Our target is a small monomeric GTPase from Digenea, or possibly one domain of it: MRRTIRGKCVVLATTGKSALVQMFVSDGREFPRNYCMSVSAELVLKDILITDANDTVEMFIYTLPGKSVFSELLDKCVDQINMLIVVFDVTDKASFSYAESTLSKYCEGPQDMHLPTVLIGNKTDLEARRIITSVDGERLAKSFSIPFYETSAKEAVGIEAPFHYLAKEYHNLYLKKIEKFQTMI

The site is built around its C-terminal helix, where hydrophobic side chains sit between lysines, with a polar patch and some loops nearby. We start from this 71-residue helical minibinder: GLEKKFKKYAKSKGMSKEEAVVYLFEYAQEILNKRLKALKQSPKYKKMSYEELEEYTDKVLKEEVEKVLGQ

The binder's second and fourth helices do most of the work, surrounding the target's Tyr174, Ile178, Phe181 and Ile185. Every structure here is predicted, and every effect comes from comparing modelled interfaces rather than from measurement.

Round one. Introducing Phe6Trp, Val21His, Leu24Met and Leu61Ala into the binder sharply decreases its predicted affinity. Val21 lies against the target's Ile178 and Gln182, whereas the more polar histidine leaves both for Ile185. Trp6 still meets the target's Ile185, and Met24 and Ala61 touch its Phe181. Losing cover on Ile178 may matter, but we cannot separate the swaps, and the start remains the running best.

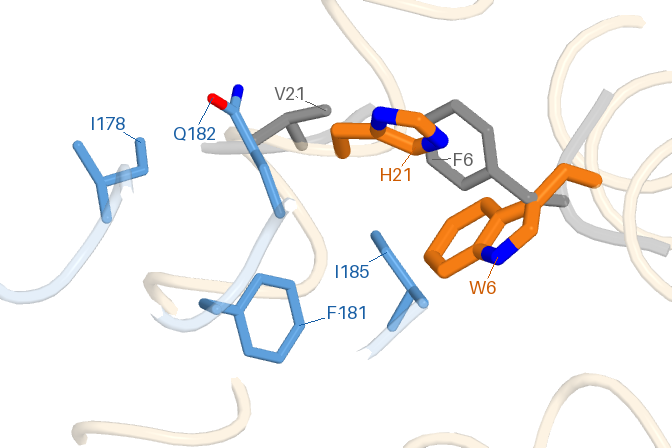
Val21His and Phe6Trp, with old side chains in gray, new ones in orange, and the target's Ile178, Phe181, Gln182 and Ile185 in blue. Throughout, dashed lines are the polar contacts of just the one model drawn; the text counts only contacts that most of the models share.

Round two. Following Phe25Tyr, Lys37Phe, Lys40Arg and Val65Ala, modelled binding is enhanced. On the second helix, Tyr25 keeps the old ring's contacts with the target's Tyr174, Lys177, Ile178 and Phe181. Position 37 moves from the target's Asp79 to its Lys76, while Arg40, replacing a lysine with no steady partner, rests on Val78 and forms a salt bridge with Asp79. Ala65 keeps the target's Phe181 and gives up Ile185. The new charge pair plausibly contributes, and we carry all four swaps forward.

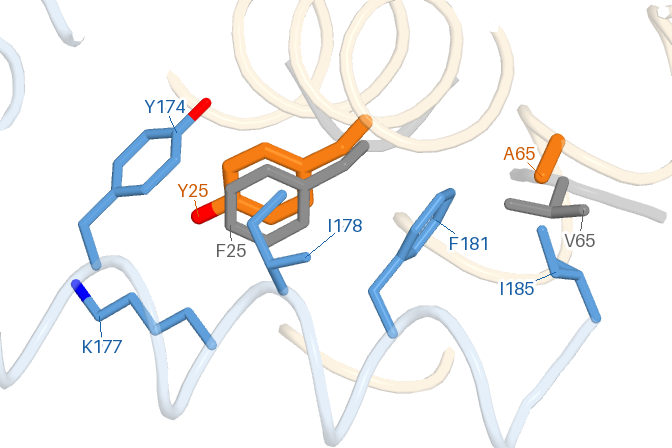
Phe25Tyr and Val65Ala beside the target's Tyr174, Lys177, Ile178, Phe181 and Ile185.

Round three. When Lys17Leu and Ala65Tyr are introduced, the complex is predicted to be far weaker, with no reliable placement of the binder. Lys17 only grazes the target's Gln182, but Ala65 sits directly against its Phe181, where a tyrosine ring may not fit. We keep neither.

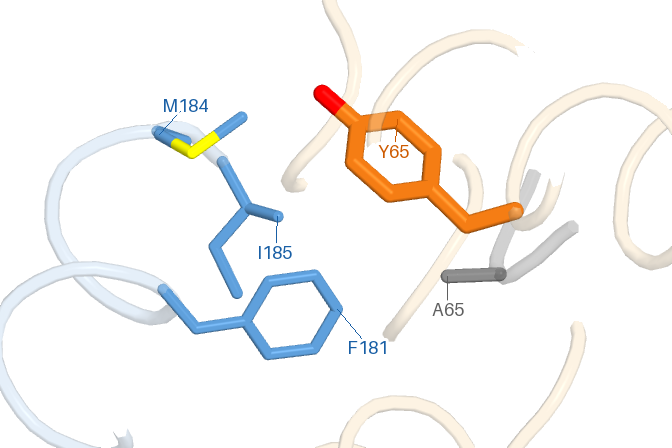
Ala65Tyr with the target's Phe181, Met184 and Ile185.

Round four. It would seem that Tyr25Ala with Tyr50Ile leaves computed affinity much lower, and again the binding arrangement is uncertain. Alanine removes the ring lying along the target's C-terminal helix, and isoleucine replaces the ring against its Gly109, Pro110 and Met113. Either loss of aromatic surface could be responsible, so both tyrosines stay.

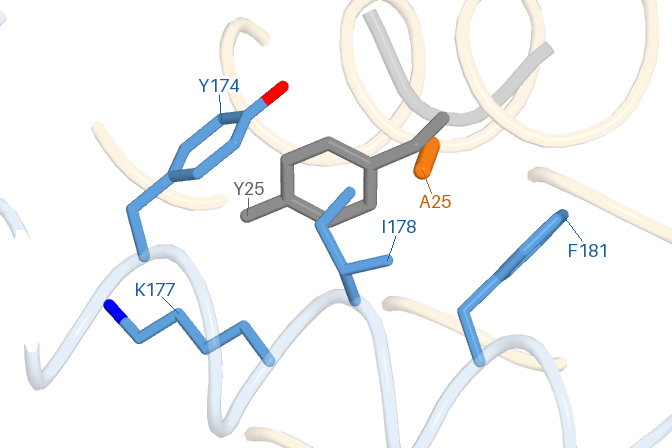
Tyr25Ala facing the target's Tyr174, Lys177, Ile178 and Phe181.

Round five. The effect on affinity of Glu3Arg: essentially none expected. Neither side chain makes lasting contact with the target from this spot on the first helix, which is probably why reversing the charge matters so little. We stay with glutamate.

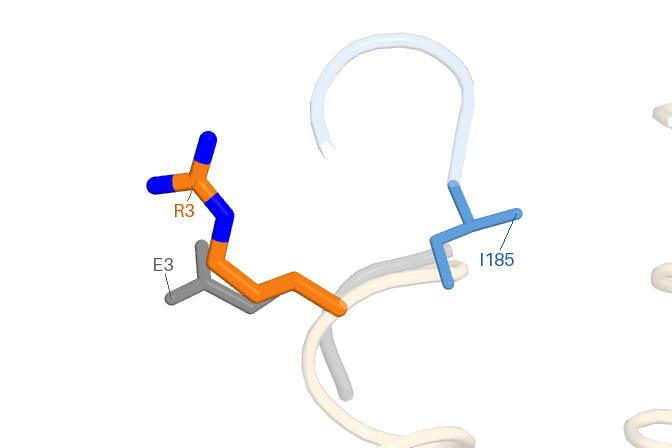
Glu3Arg, shown with the target's Ile185.

Round six. Predicted binding by the Thr57Lys variant surpasses that of the running best. Yet this fourth-helix position has no steady target partner before or after, and the binder's Glu54 loses its salt bridge to the target's Lys180. The contacts do not explain the gain, but Lys57 goes forward.

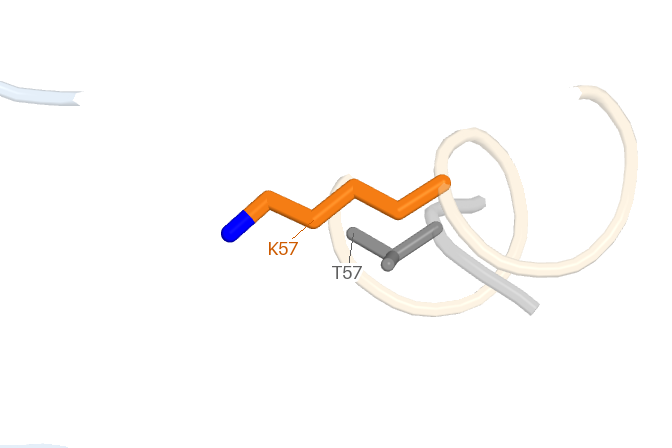
Thr57Lys, with no target residue near enough to draw.

Round seven. Introducing Asn33Phe leaves predicted affinity about unchanged. The asparagine touches the target's Gln80, and the larger ring reaches Asp79 too. Meanwhile, the binder's Tyr25 and Glu26 lose packing against the target's Lys177 and Tyr174, respectively. Perhaps gain and loss cancel, and the running best stands.

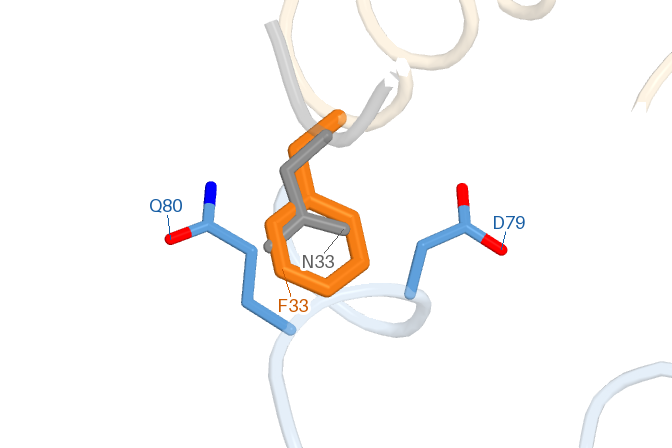
Asn33Phe next to the target's Asp79 and Gln80.

Round eight. Following Glu26Phe and Ala65Leu, computed binding is greatly reduced. Leu65 extends from the target's Phe181 to Met184 and Ile185, and Phe26 still touches its Tyr174. But phenylalanine cannot accept the hydrogen bond that glutamate takes from that tyrosine. The missing bond, or crowding by the leucine, may outweigh the added contact, and we drop both.

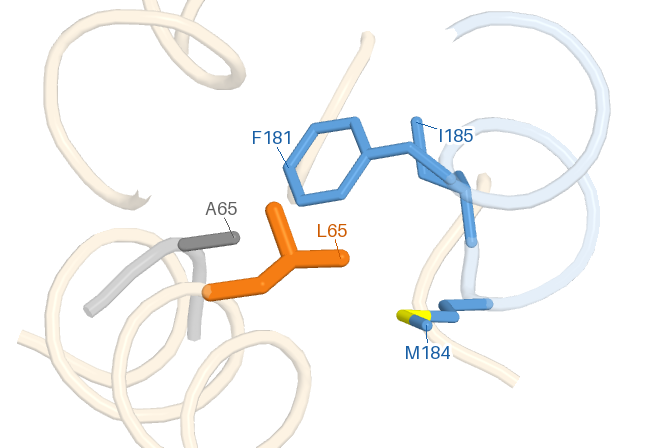
Ala65Leu among the target's Phe181, Met184 and Ile185.

Round nine. When Lys62Leu is introduced, the modelled complex is scarcely different in strength. Leucine settles against the target's Met184, which lysine only brushes, while the binder's Val21 slips off the target's Ile178. This looks like one hydrophobic contact traded for another, and we retain Lys62.

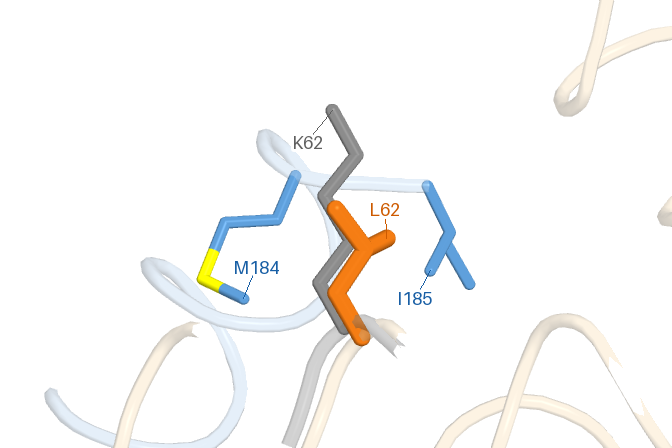
Lys62Leu alongside the target's Met184 and Ile185.

Round ten. It would seem that Glu26Met with Asn33Thr leaves predicted affinity far lower, without a trustworthy structure to inspect. Methionine lacks the carboxylate that bonds to the target's Tyr174, and threonine puts a branched side chain where asparagine meets its Gln80. The first echoes round eight, though either could contribute, and neither is kept.

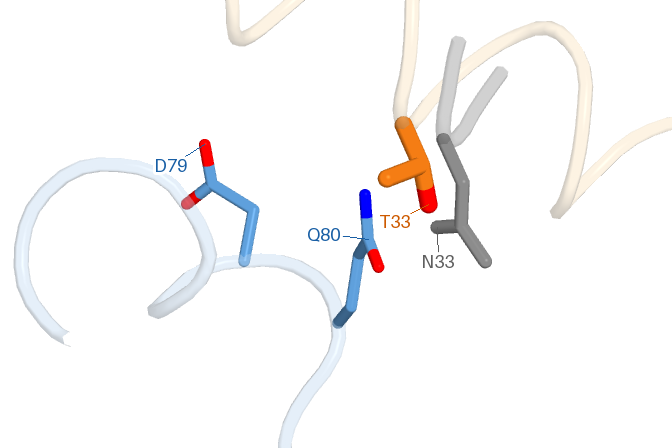
Asn33Thr with the target's Asp79 and Gln80.

Round eleven. The expected effect on affinity of Tyr25Arg with Tyr50Leu: detrimental. Leu50 preserves contact with the target's Pro110 and Met113. Arg25, however, loses the target's Tyr174 and brings a positive charge close to its Lys177, and the binder's Val21 and Glu26 shed some packing too. Repulsion and the missing ring are reasonable suspects, and we set the pair aside.

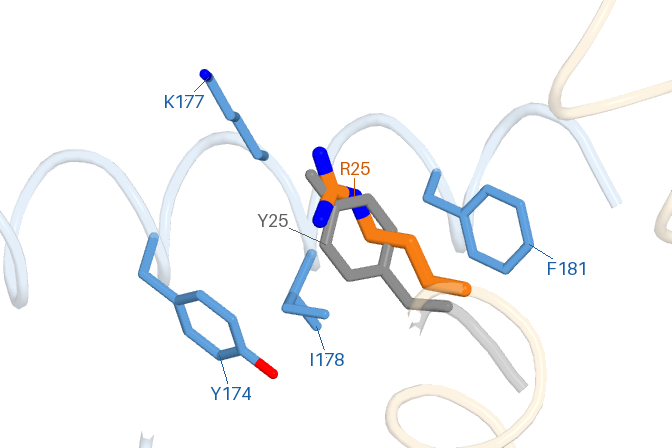
Tyr25Arg opposite the target's Tyr174, Lys177, Ile178 and Phe181.

Round twelve. Modelled binding by the variant with Leu2Val, Ser16Gly, Leu24Glu and Phe37Met trails that of the running best by a wide margin. In the binder's loops, Val2 keeps the target's Ile185 and position 16 still has no partner. Met37 only skims the target, where phenylalanine leans on its Lys76 and Cys77. Glu24 presses a charge against the target's Phe181, which is probably costly on so oily a surface. None goes forward.

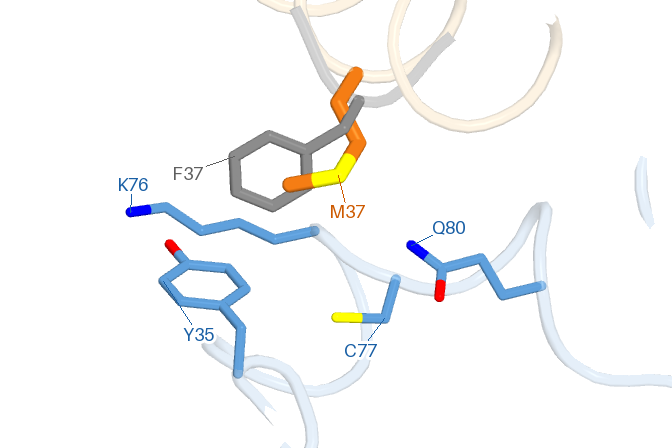
Phe37Met near the target's Tyr35, Lys76, Cys77 and Gln80.

Round thirteen. Introducing Asn33Tyr and Arg40His leaves computed affinity roughly unchanged. Tyr33 keeps the target's Gln80 and adds its Lys8. His40 gives up the salt bridge to the target's Asp79, instead touching Lys76 and hydrogen bonding to the backbone of Asp75. This polar patch seems to accept more than one solution, but we keep the running best.

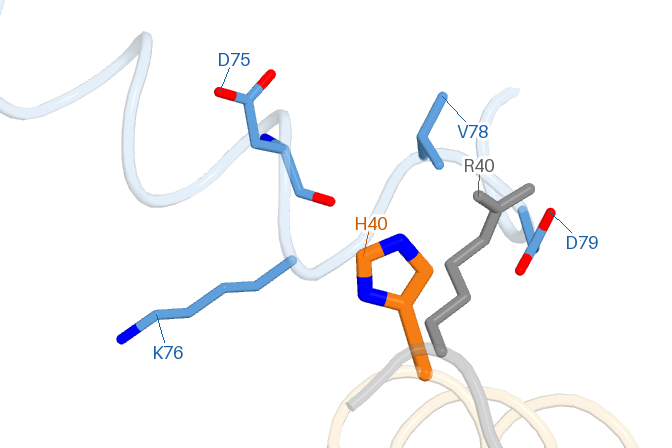
Arg40His with the target's Asp75, Lys76, Val78 and Asp79.

Round fourteen. When Leu24Phe is introduced, the predicted complex is much weaker. Both side chains contact the target's Phe181, and the binder's Glu26 even gains a salt bridge to the target's Arg6, so the contacts offer no explanation. A rigid ring may simply fit this space less well than leucine, which stays.

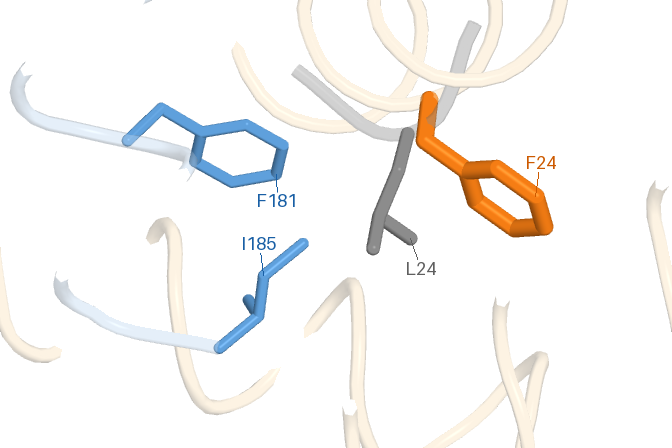
Leu24Phe beside the target's Phe181 and Ile185.

Round fifteen. It would seem that Glu26Leu leaves modelled affinity far lower. Here we see position 26 changed alone. The hydrogen bond to the target's Tyr174 disappears, leucine hardly reaches that ring, and the binder's Tyr25 loses touch with it as well. We can infer that glutamate helps anchor this stretch of helix, and we leave it in place.

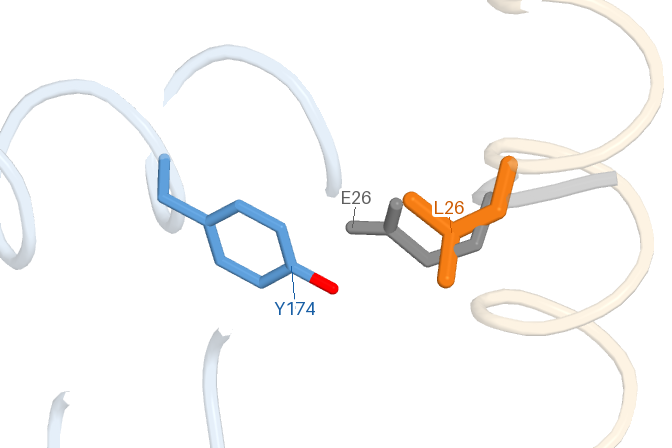
Glu26Leu and the target's Tyr174.

Round sixteen. The predicted effect on affinity of Ala28Leu with Asn33Phe: beneficial. Where alanine has no steady contact, Leu28 reaches the target's Phe181, and Phe33 again spans its Asp79 and Gln80. Elsewhere, the binder's Glu54 pairs with the target's Lys177 and Tyr50 moves from Met113 to His114, while Val21 and Phe37 lose some packing. Asn33Phe alone makes little difference to this same design, so Leu28 probably supplies the gain, by itself or in concert with Phe33. Both go forward.

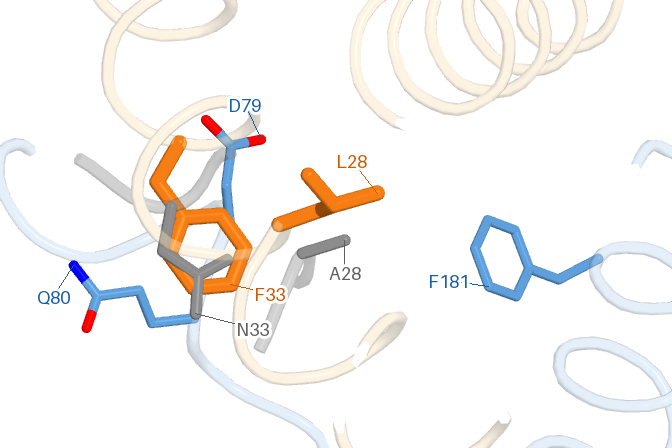
Asn33Phe and Ala28Leu with the target's Asp79, Gln80 and Phe181.

Round seventeen. Introducing Val21Tyr, Glu26Met, Leu36Asn and Glu54Tyr greatly decreases expected affinity, and no dependable complex emerges. These swaps remove the carboxylates that engage the target's Tyr174 and Lys177, and alter the side chains against its Gln182 and Asp79. Losing Glu26 may be enough, though the others could add to the damage. We discard the set.

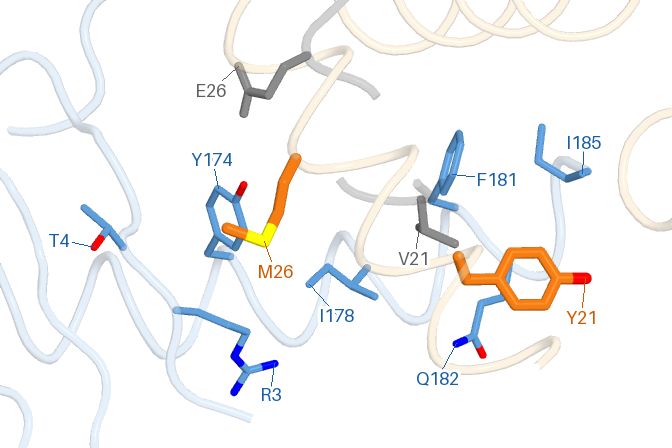
Val21Tyr and Glu26Met amid target residues including Tyr174, Ile178, Phe181 and Gln182.

Round eighteen. Computed binding by the variant with Leu2Pro, Arg40Lys, Glu54Lys and Ala65Arg trails that of the running best. Lys40 keeps the salt bridge to the target's Asp79 but not arginine's packing, and Pro2 loses a glancing contact with Ile185. Reversing the charge at 54 breaks the pairing with the target's Lys177, and Arg65 leaves Phe181 for Ile185. The whole binder shifts, and its Asp58 parts from the target's Lys180. Lost charge pairing is a plausible cause, and we adopt none of these.

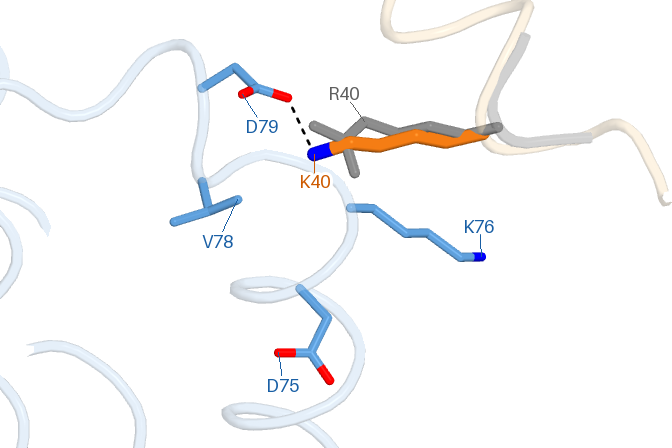
Arg40Lys, with the old binder overlaid on the new pose, near the target's Asp75, Lys76, Val78 and Asp79.

The best design overall is therefore the one from round sixteen: GLEKKFKKYAKSKGMSKEEAVVYLYEYLQEILFKRLFALRQSPKYKKMSYEELEEYKDKVLKEEAEKVLGQ

It carries Phe25Tyr, Ala28Leu, Asn33Phe, Lys37Phe, Lys40Arg, Thr57Lys and Val65Ala. Its interface is modelled with confidence, and it is predicted to bind far better than the start.

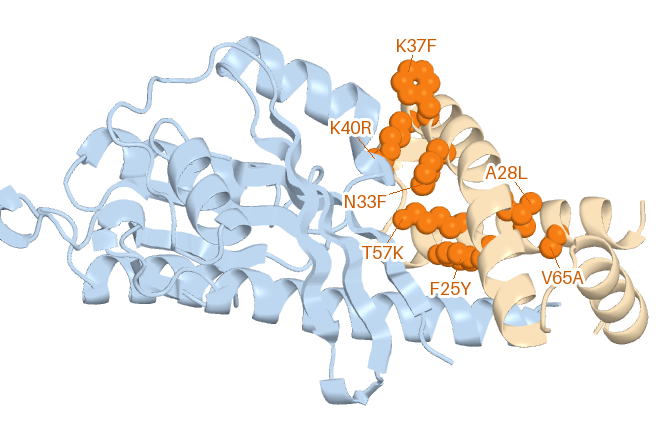
The whole final complex, with the target in pale blue, the binder in pale orange, and side chains that differ from the start as orange spheres.

So what does this target want? The predictions favor a closely fitted hydrophobic cradle for its Phe181, made from the binder's leucines at 24, 28 and 61, an aromatic ring at 25 and probably a small residue at 65, although 25, 61 and 65 are never changed alone. They strongly favor glutamate at binder position 26, hydrogen bonded to the target's Tyr174.

Around that core, the favored design matches charges, with its Glu54 and Asp58 facing the target's Lys177 and Lys180, and its Arg40 facing Asp79 in the more forgiving polar patch. Lysine at 57 is also preferred, for reasons we cannot see. The predictions steer us away from a hydrophobic residue at 26, a ring or a charge at 24, a tiny or positive side chain at 25 and, more tentatively, bulk at 65.